# Fitting a minibinder to a helix of a Paenibacillus TPR protein

How do we grip a helix whose surface mixes greasy side chains with histidines, amides and acids? Hydrophobic groups need close packing, while polar groups, once covered, need partners to replace the water they lose. That is the problem posed by our target, a MalT-like TPR region domain-containing protein from an unclassified Paenibacillus.

Here is the target sequence: MLPEPKMEWEIASWIASCHANAHMDQEQYGLAKPWAEISLHTRSTGRNTSPLIDLGIICMRLEQHDEAYSYLHQAYELGQERAFQGNPKDVLSYYKEERAKRK

And here is our 94-residue starting binder: SRRRILELIDELREEVRRFIRENVGSEEDERQALEIVEQMRRAAAEGDRRRLARLAKKLAQKVARIYGKNKSSAESLHRVLGVIESVLREIFAQ

Folding the sequences together gives this model.
């Protein structure tokens, strides 16, 4: 059971994701990044892959490839290819290419 | 408290109007966003905390999409989302 204090963490995570997504839609990845970090760190559950995918995309667009791979790999381990649904197709392709390079 | 939530919703109305002007939102976007605010006020007056929370999240998504479609002010986006967050926190505060 999740007590009311954990609902407050979920609120923070949800609102931070709204900030990040708005900035990502405007291709303002530098502005999006700190909001996506807040969203990740205030998750009420580690099963929520959305902030990981968001950070992965942001870092990929900022050409921060080690960081992007780390976030996308965490998302892939939790939800496999399903974690990438609803995002541009190049994100999953990028992850698989980066994964191949690091083996 | 209900009084505090109603005060936040009145503040939210003003911030939404300012946000729409600064972000060149359409008249339809303004109408839809302000209608959500009025529904929030009614839910708060009725003590319907679950409906109020759903409406607050709906408004946050609407505002984020308006920003994402238009060239706009990051400061006004952050102010509106900040007030929405305050409403949500007040709903679930002890």
């Amino acid at each position: 059971m999740l007590p009311e204090p954990k609902m407050e963490w979920e609120i923070a995570s949800w609102i931070a994701s709204c900030h990040a997504n708005a900035h990502m839609d405007q291709e303002q990845y530098g502005l999006a990044k700190p909001w996506a970090e807040i969203s990740l760190h205030t998750r009420s559950t580690g099963r929520n892959t959305s902030p990981l995918i968001d950070l992965g995309i942001i870092c990929m667009r900022l050409e921060q490839h080690d960081e992007a791979y780390s976030y996308l790999h965490q998302a892939y381990e939790l939800g496999q290819e399903r974690a990438f649904q609803g995002n541009p197709k190049d994100v999953l392709s990028y992850y698989k290419e980066e994964r191949a390079k690091r083996k | 408290s209900r009084r505090r939530i109603l005060e936040l919703i009145d503040e939210l109305r003003e911030e939404v109007r300012r946000f729409i002007r600064e972000n060149v939102g359409s008249e339809e976007d303004e109408r839809q966003a302000l209608e959500i605010v009025e529904q929030m006020r009614r839910a708060a007056a009725e003590g319907d905390r679950r409906r109020l929370a759903r409406l607050a999240k709906k408004l946050a998504q609407k505002v984020a999409r308006i920003y994402g479609k238009n060239k706009s002010s990051a400061e006004s986006l952050h102010r509106v989302l900040g007030v929405i967050e305050s409403v949500l926190r007040e709903i679930f505060a002890q």

Nothing here is measured in a laboratory: structures and binding effects alike are computational predictions.

The binder presents its third and fourth helices. On helix 3, Lys57 and Gln61 lie against target Trp14, and Tyr67 covers target Ala22, His23, Gln26 and Gln28. Helix 4 runs from Leu77, on target Ala22, to Phe92, on target Met7 and Ile11.

A script picks the mutations, always in the binder. We compare each candidate with its parent, the best design so far.

## Ala53Arg, His78Asp and Arg89Leu

Ala53, on helix 3, has no stable contact. On helix 4, His78 touches target His19 and Trp35 and hydrogen-bonds to His23, while Arg89 grazes target Glu8, Ile11 and Ala12.

Predicted affinity rises, and this candidate becomes the parent. Asp78 hydrogen-bonds to target His19, Leu89 settles against target Glu8 and Ile11, and Arg53 finds no steady partner. A carboxylate plausibly suits histidine, as leucine suits isoleucine, but we cannot divide the credit.

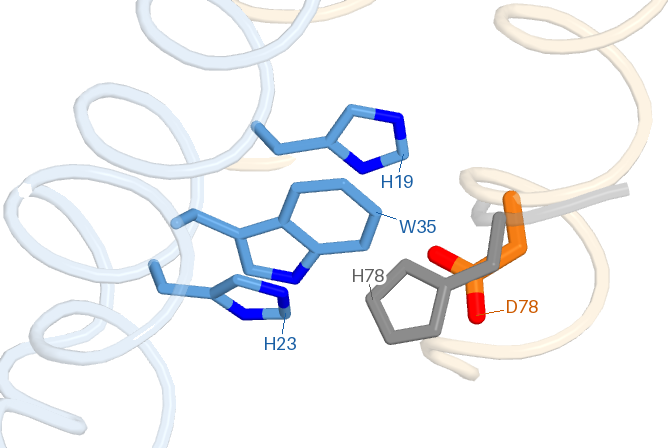
His78Asp beside target His19, His23 and Trp35, with the old side chain gray, the new one orange and the target's residues blue. Only one of the repeated predictions is pictured each time, with dashes for its possible hydrogen bonds; some don't hold up in repeat predictions, and the text doesn't count them.

## Gln61Tyr, Tyr67Ser and Leu88Val

In the parent, Gln61 meets target Trp14, Tyr67 covers target Ala22, His23 and Gln26, and Leu88, on helix 4, contacts target Ile11 and Ile15.

The modelled interaction gets weaker. Tyr61 moves to target Cys18 and Val88 meets target Ile11 and Trp14, while Ser67 keeps only the backbone hydrogen bond to target Gln26. Losing the ring's packing at position 67 may be part of the cost.

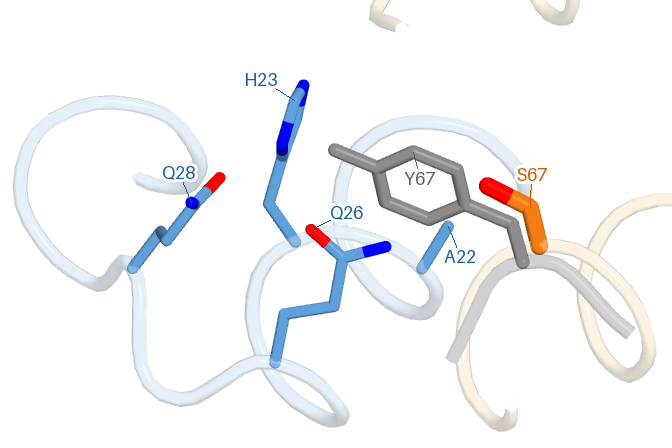
Tyr67Ser with target Ala22, His23, Gln26 and Gln28.

## Lys57Phe, Leu81Lys and Phe92Tyr

Lys57 rests on target Trp14, and Phe92 on target Met7 and Glu8. Leu81, on helix 4, sits centrally against target Cys18 and His19.

Predicted affinity falls sharply, and the binder cannot be placed reliably. We have no new contacts to read, though burying a charge in place of Leu81 is a reasonable suspect.

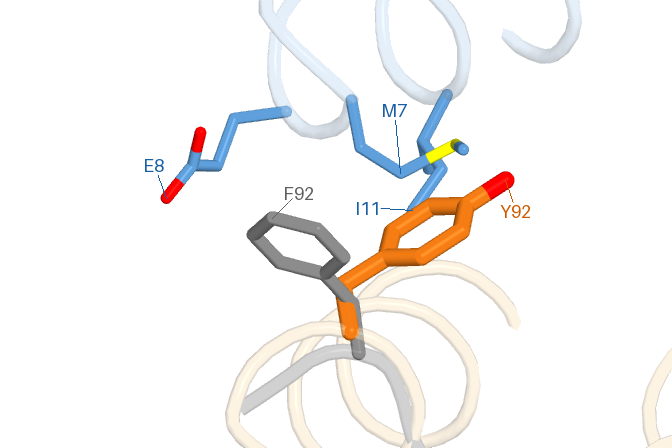
Phe92Tyr, overlaid on the parent's pose, with target Met7, Glu8 and Ile11.

## Ala74Ser, Asp78Glu and Leu81Phe

These mutations all lie on helix 4. Ala74 brushes target His23, Asp78 hydrogen-bonds to target His19, and Leu81 contacts target Cys18 and His19.

The combination is expected to hurt badly, and no trustworthy complex emerges. Phenylalanine is hydrophobic like leucine, so position 81 may care about shape too, although either other mutation could be responsible.

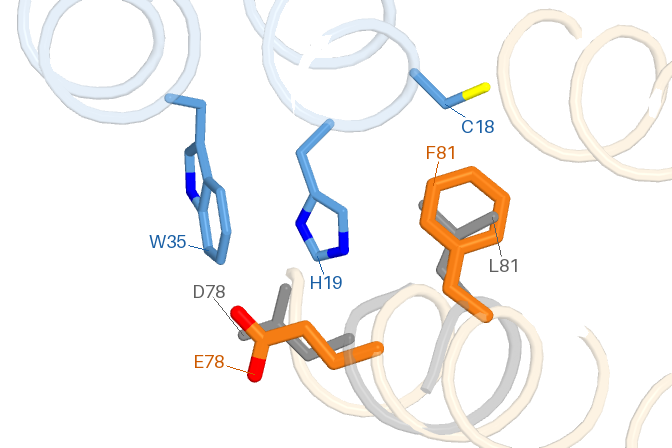
Leu81Phe and Asp78Glu with target Cys18, His19 and Trp35.

## Ser72Ile, Glu85Gln and Val87Tyr

Ser72, in the loop between the two helices, skims target Gln26. On helix 4, Glu85 lies against target Ile15, and Val87 has no lasting contact.

The modelled interaction gets much stronger, and we carry these mutations forward as the new parent. Ile72 makes a backbone hydrogen bond to target Gln26, Gln85 stays on target Ile15, and Tyr87 remains unengaged. Elsewhere, binder Arg53 now lies along target Met7 and Trp14 and forms a salt bridge with Glu10. Binder Ala60 and Gln61 leave target Trp14, and binder Tyr67 leaves target Ala22.

A neutral amide may sit more comfortably than a charge beside isoleucine. But the distant changes suggest that the interface resettles, and no mutation is tested alone.

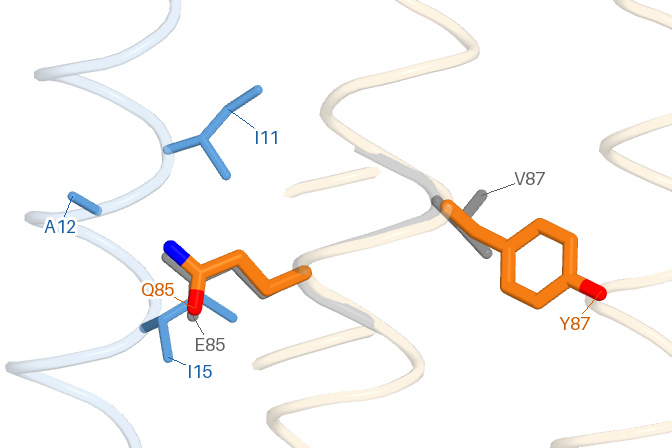
Glu85Gln and Val87Tyr with target Ile11, Ala12 and Ile15.

## Gln61Met, Ile72Val and Gln94Arg

Gln61 now contacts target Cys18, Ile72 has its backbone bond to target Gln26, and the terminal Gln94 grazes target Met1.

Predicted affinity falls. Yet Met61 spreads across target Ser17, Cys18 and Asn21, Val72 keeps the bond, and Arg94 still grazes target Met1. Binder Leu89 loses target Leu2, but the contacts offer no clear explanation.

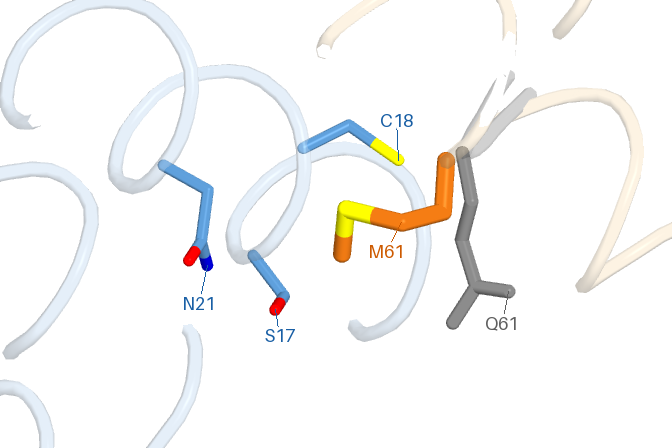
Gln61Met with target Ser17, Cys18 and Asn21.

## Ala60Arg, Ile84Asn and Leu88Phe

Ala60, on helix 3, lightly touches target Ile15 and Cys18. On helix 4, Ile84 just reaches target Ile15, and Leu88 rests on target Ile11 and Trp14.

We see a large drop in predicted affinity, with no dependable bound arrangement. Adding charge, polarity and bulk around a hydrophobic patch probably disrupts its packing.

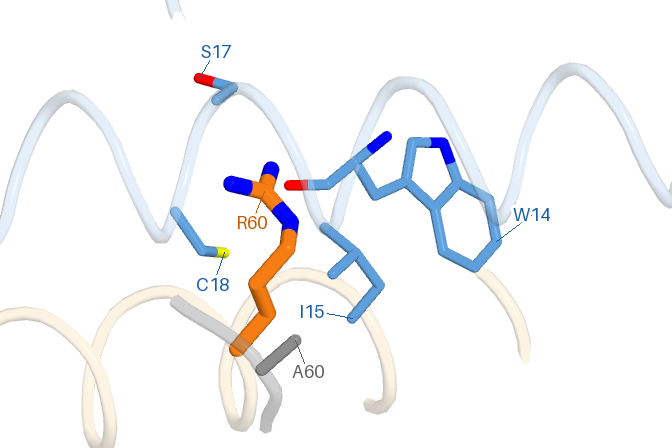
Ala60Arg, overlaid on the parent's pose, with target Trp14, Ile15, Ser17 and Cys18.

## Asp78Asn, Phe92Tyr and Ala93Ile

In this parent, Asp78 only brushes target His19. At the end of helix 4, Phe92 contacts target Met7 and Ile11, and Ala93 nestles against target Met1, Leu2 and Pro3.

The modelled interaction gets much weaker. Asn78 makes only glancing contacts, Tyr92 shifts to target Pro3, Glu4 and Met7, and Ile93 loses target Leu2. Binder Tyr67 regains contacts, but binder Arg53 lets go of target Met7, Glu10 and Trp14. Extra bulk at the helix end may tilt the binder.

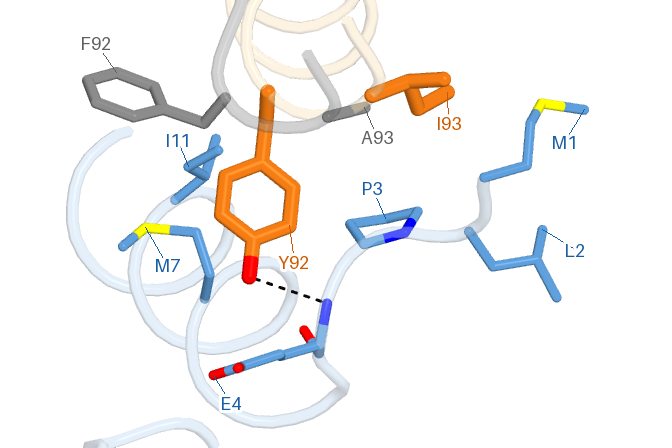
Phe92Tyr and Ala93Ile with target Met1, Leu2, Pro3, Glu4, Met7 and Ile11.

## Gln61Arg, Ala64Pro and Ala74Thr

Gln61 and Ala64, on helix 3, both lean on target Cys18, while Ala74 skims target His23.

These mutations are expected to hurt. Arg61 loosens from target Cys18, Pro64 stays on it, and Thr74 meets target His23. Binder Arg65 loses target Asn21 and its salt bridge to target Asp25, perhaps because the neighbouring proline distorts the helix.

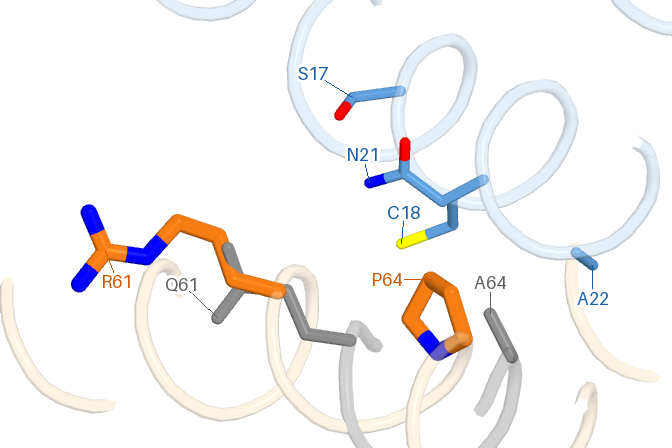
Ala64Pro and Gln61Arg with target Ser17, Cys18, Asn21 and Ala22.

## Ala64Leu, Leu89Ser and Phe92Ala

Ala64 touches target Cys18, Leu89 spans target Leu2, Pro3, Glu8 and Ile11, and Phe92 covers target Met7 and Ile11.

Predicted affinity falls steeply, and the binder's position becomes uncertain. Removing large hydrophobic side chains probably strips helix 4 of an anchor, while leucine may crowd position 64.

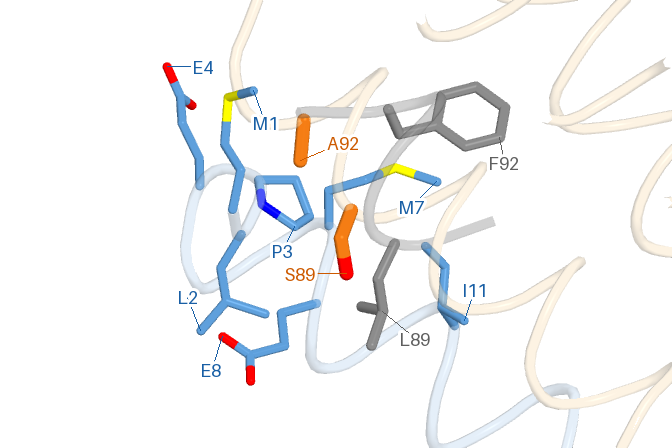
Leu89Ser and Phe92Ala, overlaid on the parent's pose, with target Met1, Leu2, Pro3, Glu4, Met7, Glu8 and Ile11.

## Lys71Gln, Leu89Phe and Gln94Lys

Lys71, in the loop, grazes target Gln26, and Gln94 grazes target Met1. Leu89 fits among target Leu2, Pro3, Glu8 and Ile11.

Here the modelled interaction weakens. Gln71 changes little, Lys94 has no stable partner, and Phe89 keeps only target Glu8 and Ile11. Binder Ala93 also loses target Met1. The flat ring may fit the target's N-terminal loop less well than leucine does.

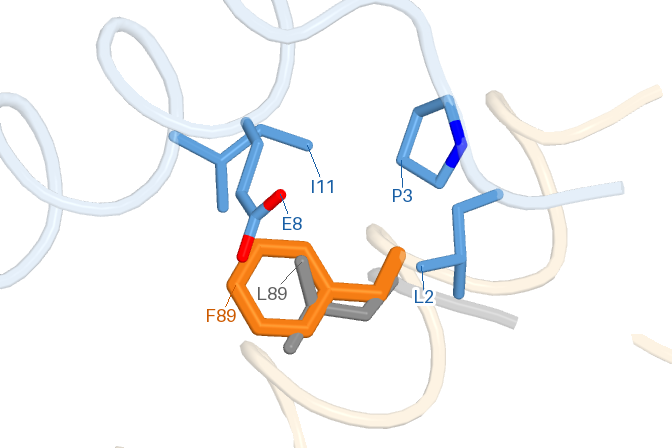
Leu89Phe with target Leu2, Pro3, Glu8 and Ile11.

## Ala56Tyr, Arg65His and Leu88Met

On helix 3, Ala56 brushes target Trp14, and Arg65 lies on target Asn21 and pairs with Asp25. Leu88 contacts target Ile11 and Trp14.

The result is a fall in predicted affinity. Tyr56 reaches target Ile11, Met88 only skims it, and His65 disengages. Binder Lys57 gains a salt bridge to target Glu10, while binder Ile72 loses its backbone bond. Histidine, shorter and mostly neutral, probably cannot replace arginine opposite an acid.

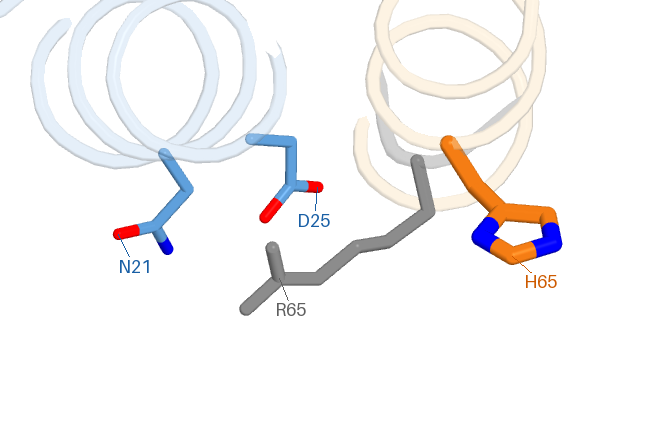
Arg65His with target Asn21 and Asp25.

## Lys57Met, Lys71Thr and Leu89Val

Lys57 lies on target Trp14, Lys71 just reaches target Gln26, and Leu89 bridges target Leu2, Pro3, Glu8 and Ile11.

This set is expected to hurt a great deal. Met57 and Thr71 preserve the old contacts, but Val89 loses target Leu2 and Pro3, and binder Ala93 loses target Met1 and Leu2. Both a larger and a smaller residue at 89 give up that loop, suggesting that leucine's shape matters.

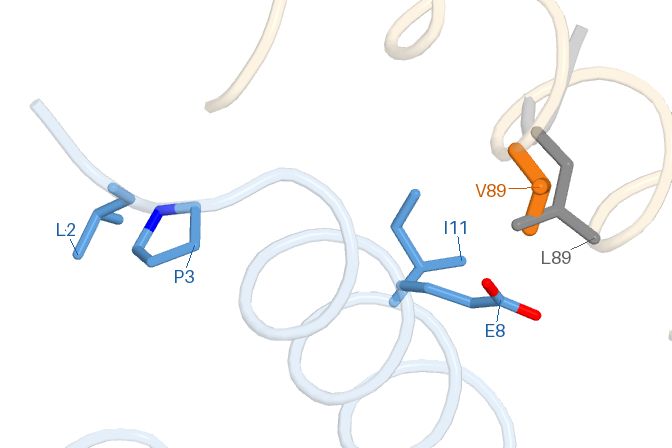
Leu89Val with target Leu2, Pro3, Glu8 and Ile11.

## Arg65His, Ala93Glu and Gln94Met

Arg65 engages target Asn21 and Asp25, Ala93 sits against target Met1, Leu2 and Pro3, and Gln94 skims target Met1.

The modelled interaction gets weaker. His65 retains a faint contact with target Asp25 but no salt bridge, neither Glu93 nor Met94 holds the target, and binder Leu89 loses target Leu2 and Pro3. A charge at 93 likely suits this nonpolar loop poorly.

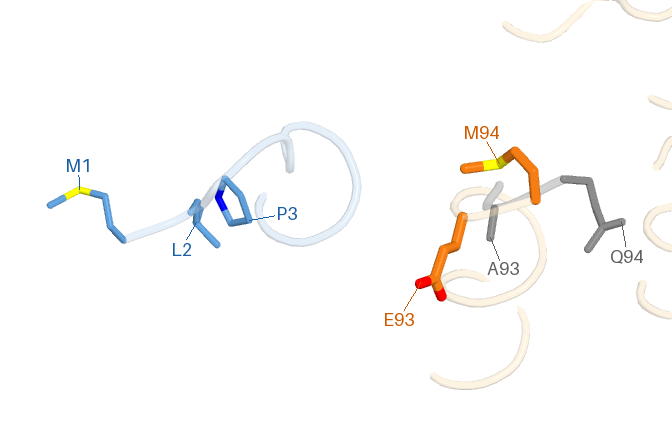
Ala93Glu and Gln94Met with target Met1, Leu2 and Pro3.

## Ala64Gly, Leu77Ala and Phe92Trp

Ala64 meets target Cys18, Leu77 meets target Ala22, and Phe92 covers target Met7 and Ile11.

Predicted affinity falls. Trp92 adds target Pro3, and binder Asp78 hydrogen-bonds to target His19 and His23, but Gly64 and Ala77 merely graze target Ala22. The lost packing, perhaps along with glycine's flexibility, seems to outweigh the gains.

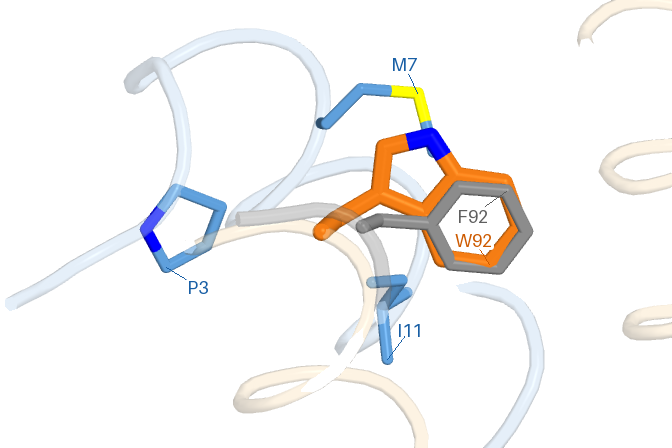
Phe92Trp with target Pro3, Met7 and Ile11.

## Gly68Lys, Ala74Thr and Gln85Met

Gly68, late in helix 3, lightly touches target Ala22, Asp25 and Gln26. Ala74 brushes target His23, and Gln85 rests on target Ile15.

The modelled interaction becomes far weaker, leaving no reliable structure to inspect. There may be no room for lysine at 68, but that is a guess.

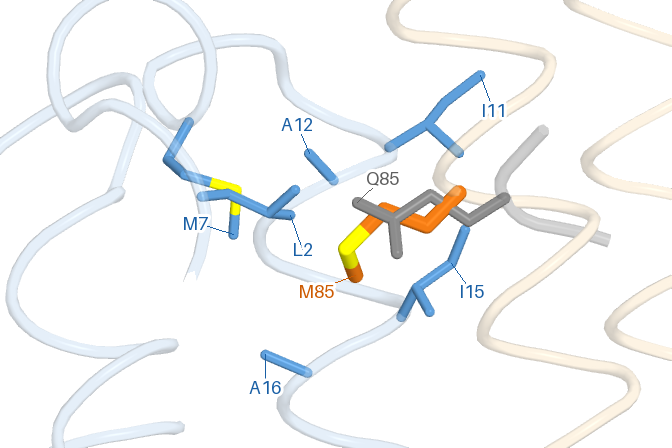
Gln85Met with target Leu2, Met7, Ile11, Ala12, Ile15 and Ala16.

## Ala60Leu, Leu77Ile and Gln85Ala

Ala60 skims target Ile15 and Cys18, Leu77 contacts target Ala22, and Gln85 contacts target Ile15.

Together the mutations are expected to hurt. Ile77 and Ala85 keep the old partners, and Leu60 presses on target Trp14 and Ile15. Meanwhile binder Leu88 loses target Ile11 and Trp14, so the new leucine may be displacing an existing one.

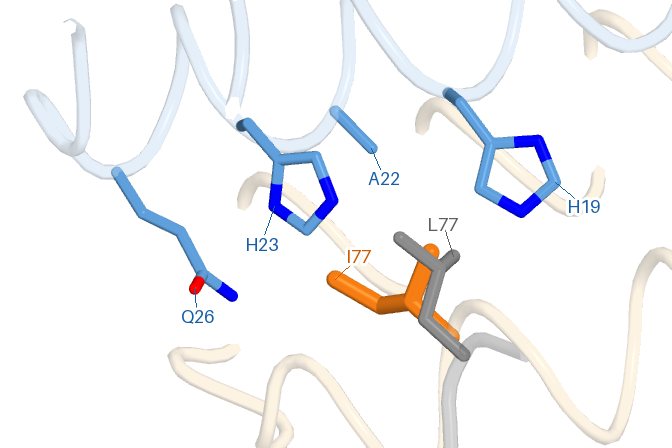
Leu77Ile with target His19, Ala22, His23 and Gln26.

## What this target wants from a binder

The best design is the fifth candidate, carrying Ala53Arg, Ser72Ile, His78Asp, Glu85Gln, Val87Tyr and Arg89Leu. Its interface is confidently modelled, and its predicted affinity is far above that of the starting binder.

Its sequence is: SRRRILELIDELREEVRRFIRENVGSEEDERQALEIVEQMRRAAAEGDRRRLRRLAKKLAQKVARIYGKNKISAESLDRVLGVIQSYLLEIFAQ

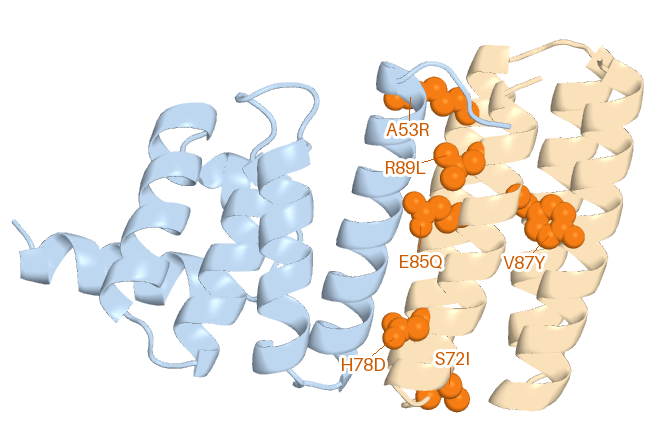
The whole final complex, with the target pale blue, the binder pale orange and side chains that differ from the start as orange spheres.

Because mutations come in groups, our lessons about single positions are inferences. On binder helix 4, the predictions favor closely fitted hydrophobic side chains: Leu77 on target Ala22, Leu81 on target Cys18 and His19, Leu88 on target Ile11 and Trp14, and Phe92 on target Met7 and Ile11. Binder Leu89 and the small Ala93 hold the target's N-terminal loop, and neutral Gln85 covers target Ile15.

On helix 3, they favor long, positive side chains at both ends, with Arg53 opposite target Glu10 and Arg65 opposite target Asp25. Between these, binder Lys57 lies on target Trp14, and binder Gln61 and Ala64 on target Cys18. The binder's loop adds a backbone hydrogen bond from Ile72 to target Gln26.

The predictions disfavor candidates that put charge or bulk at binder positions 60, 68, 81 or 93, place proline or glycine at 64, shorten Arg65, or reshape Leu88, Leu89 or Phe92. A new contact is best judged by what the rest of the interface gives up to make it.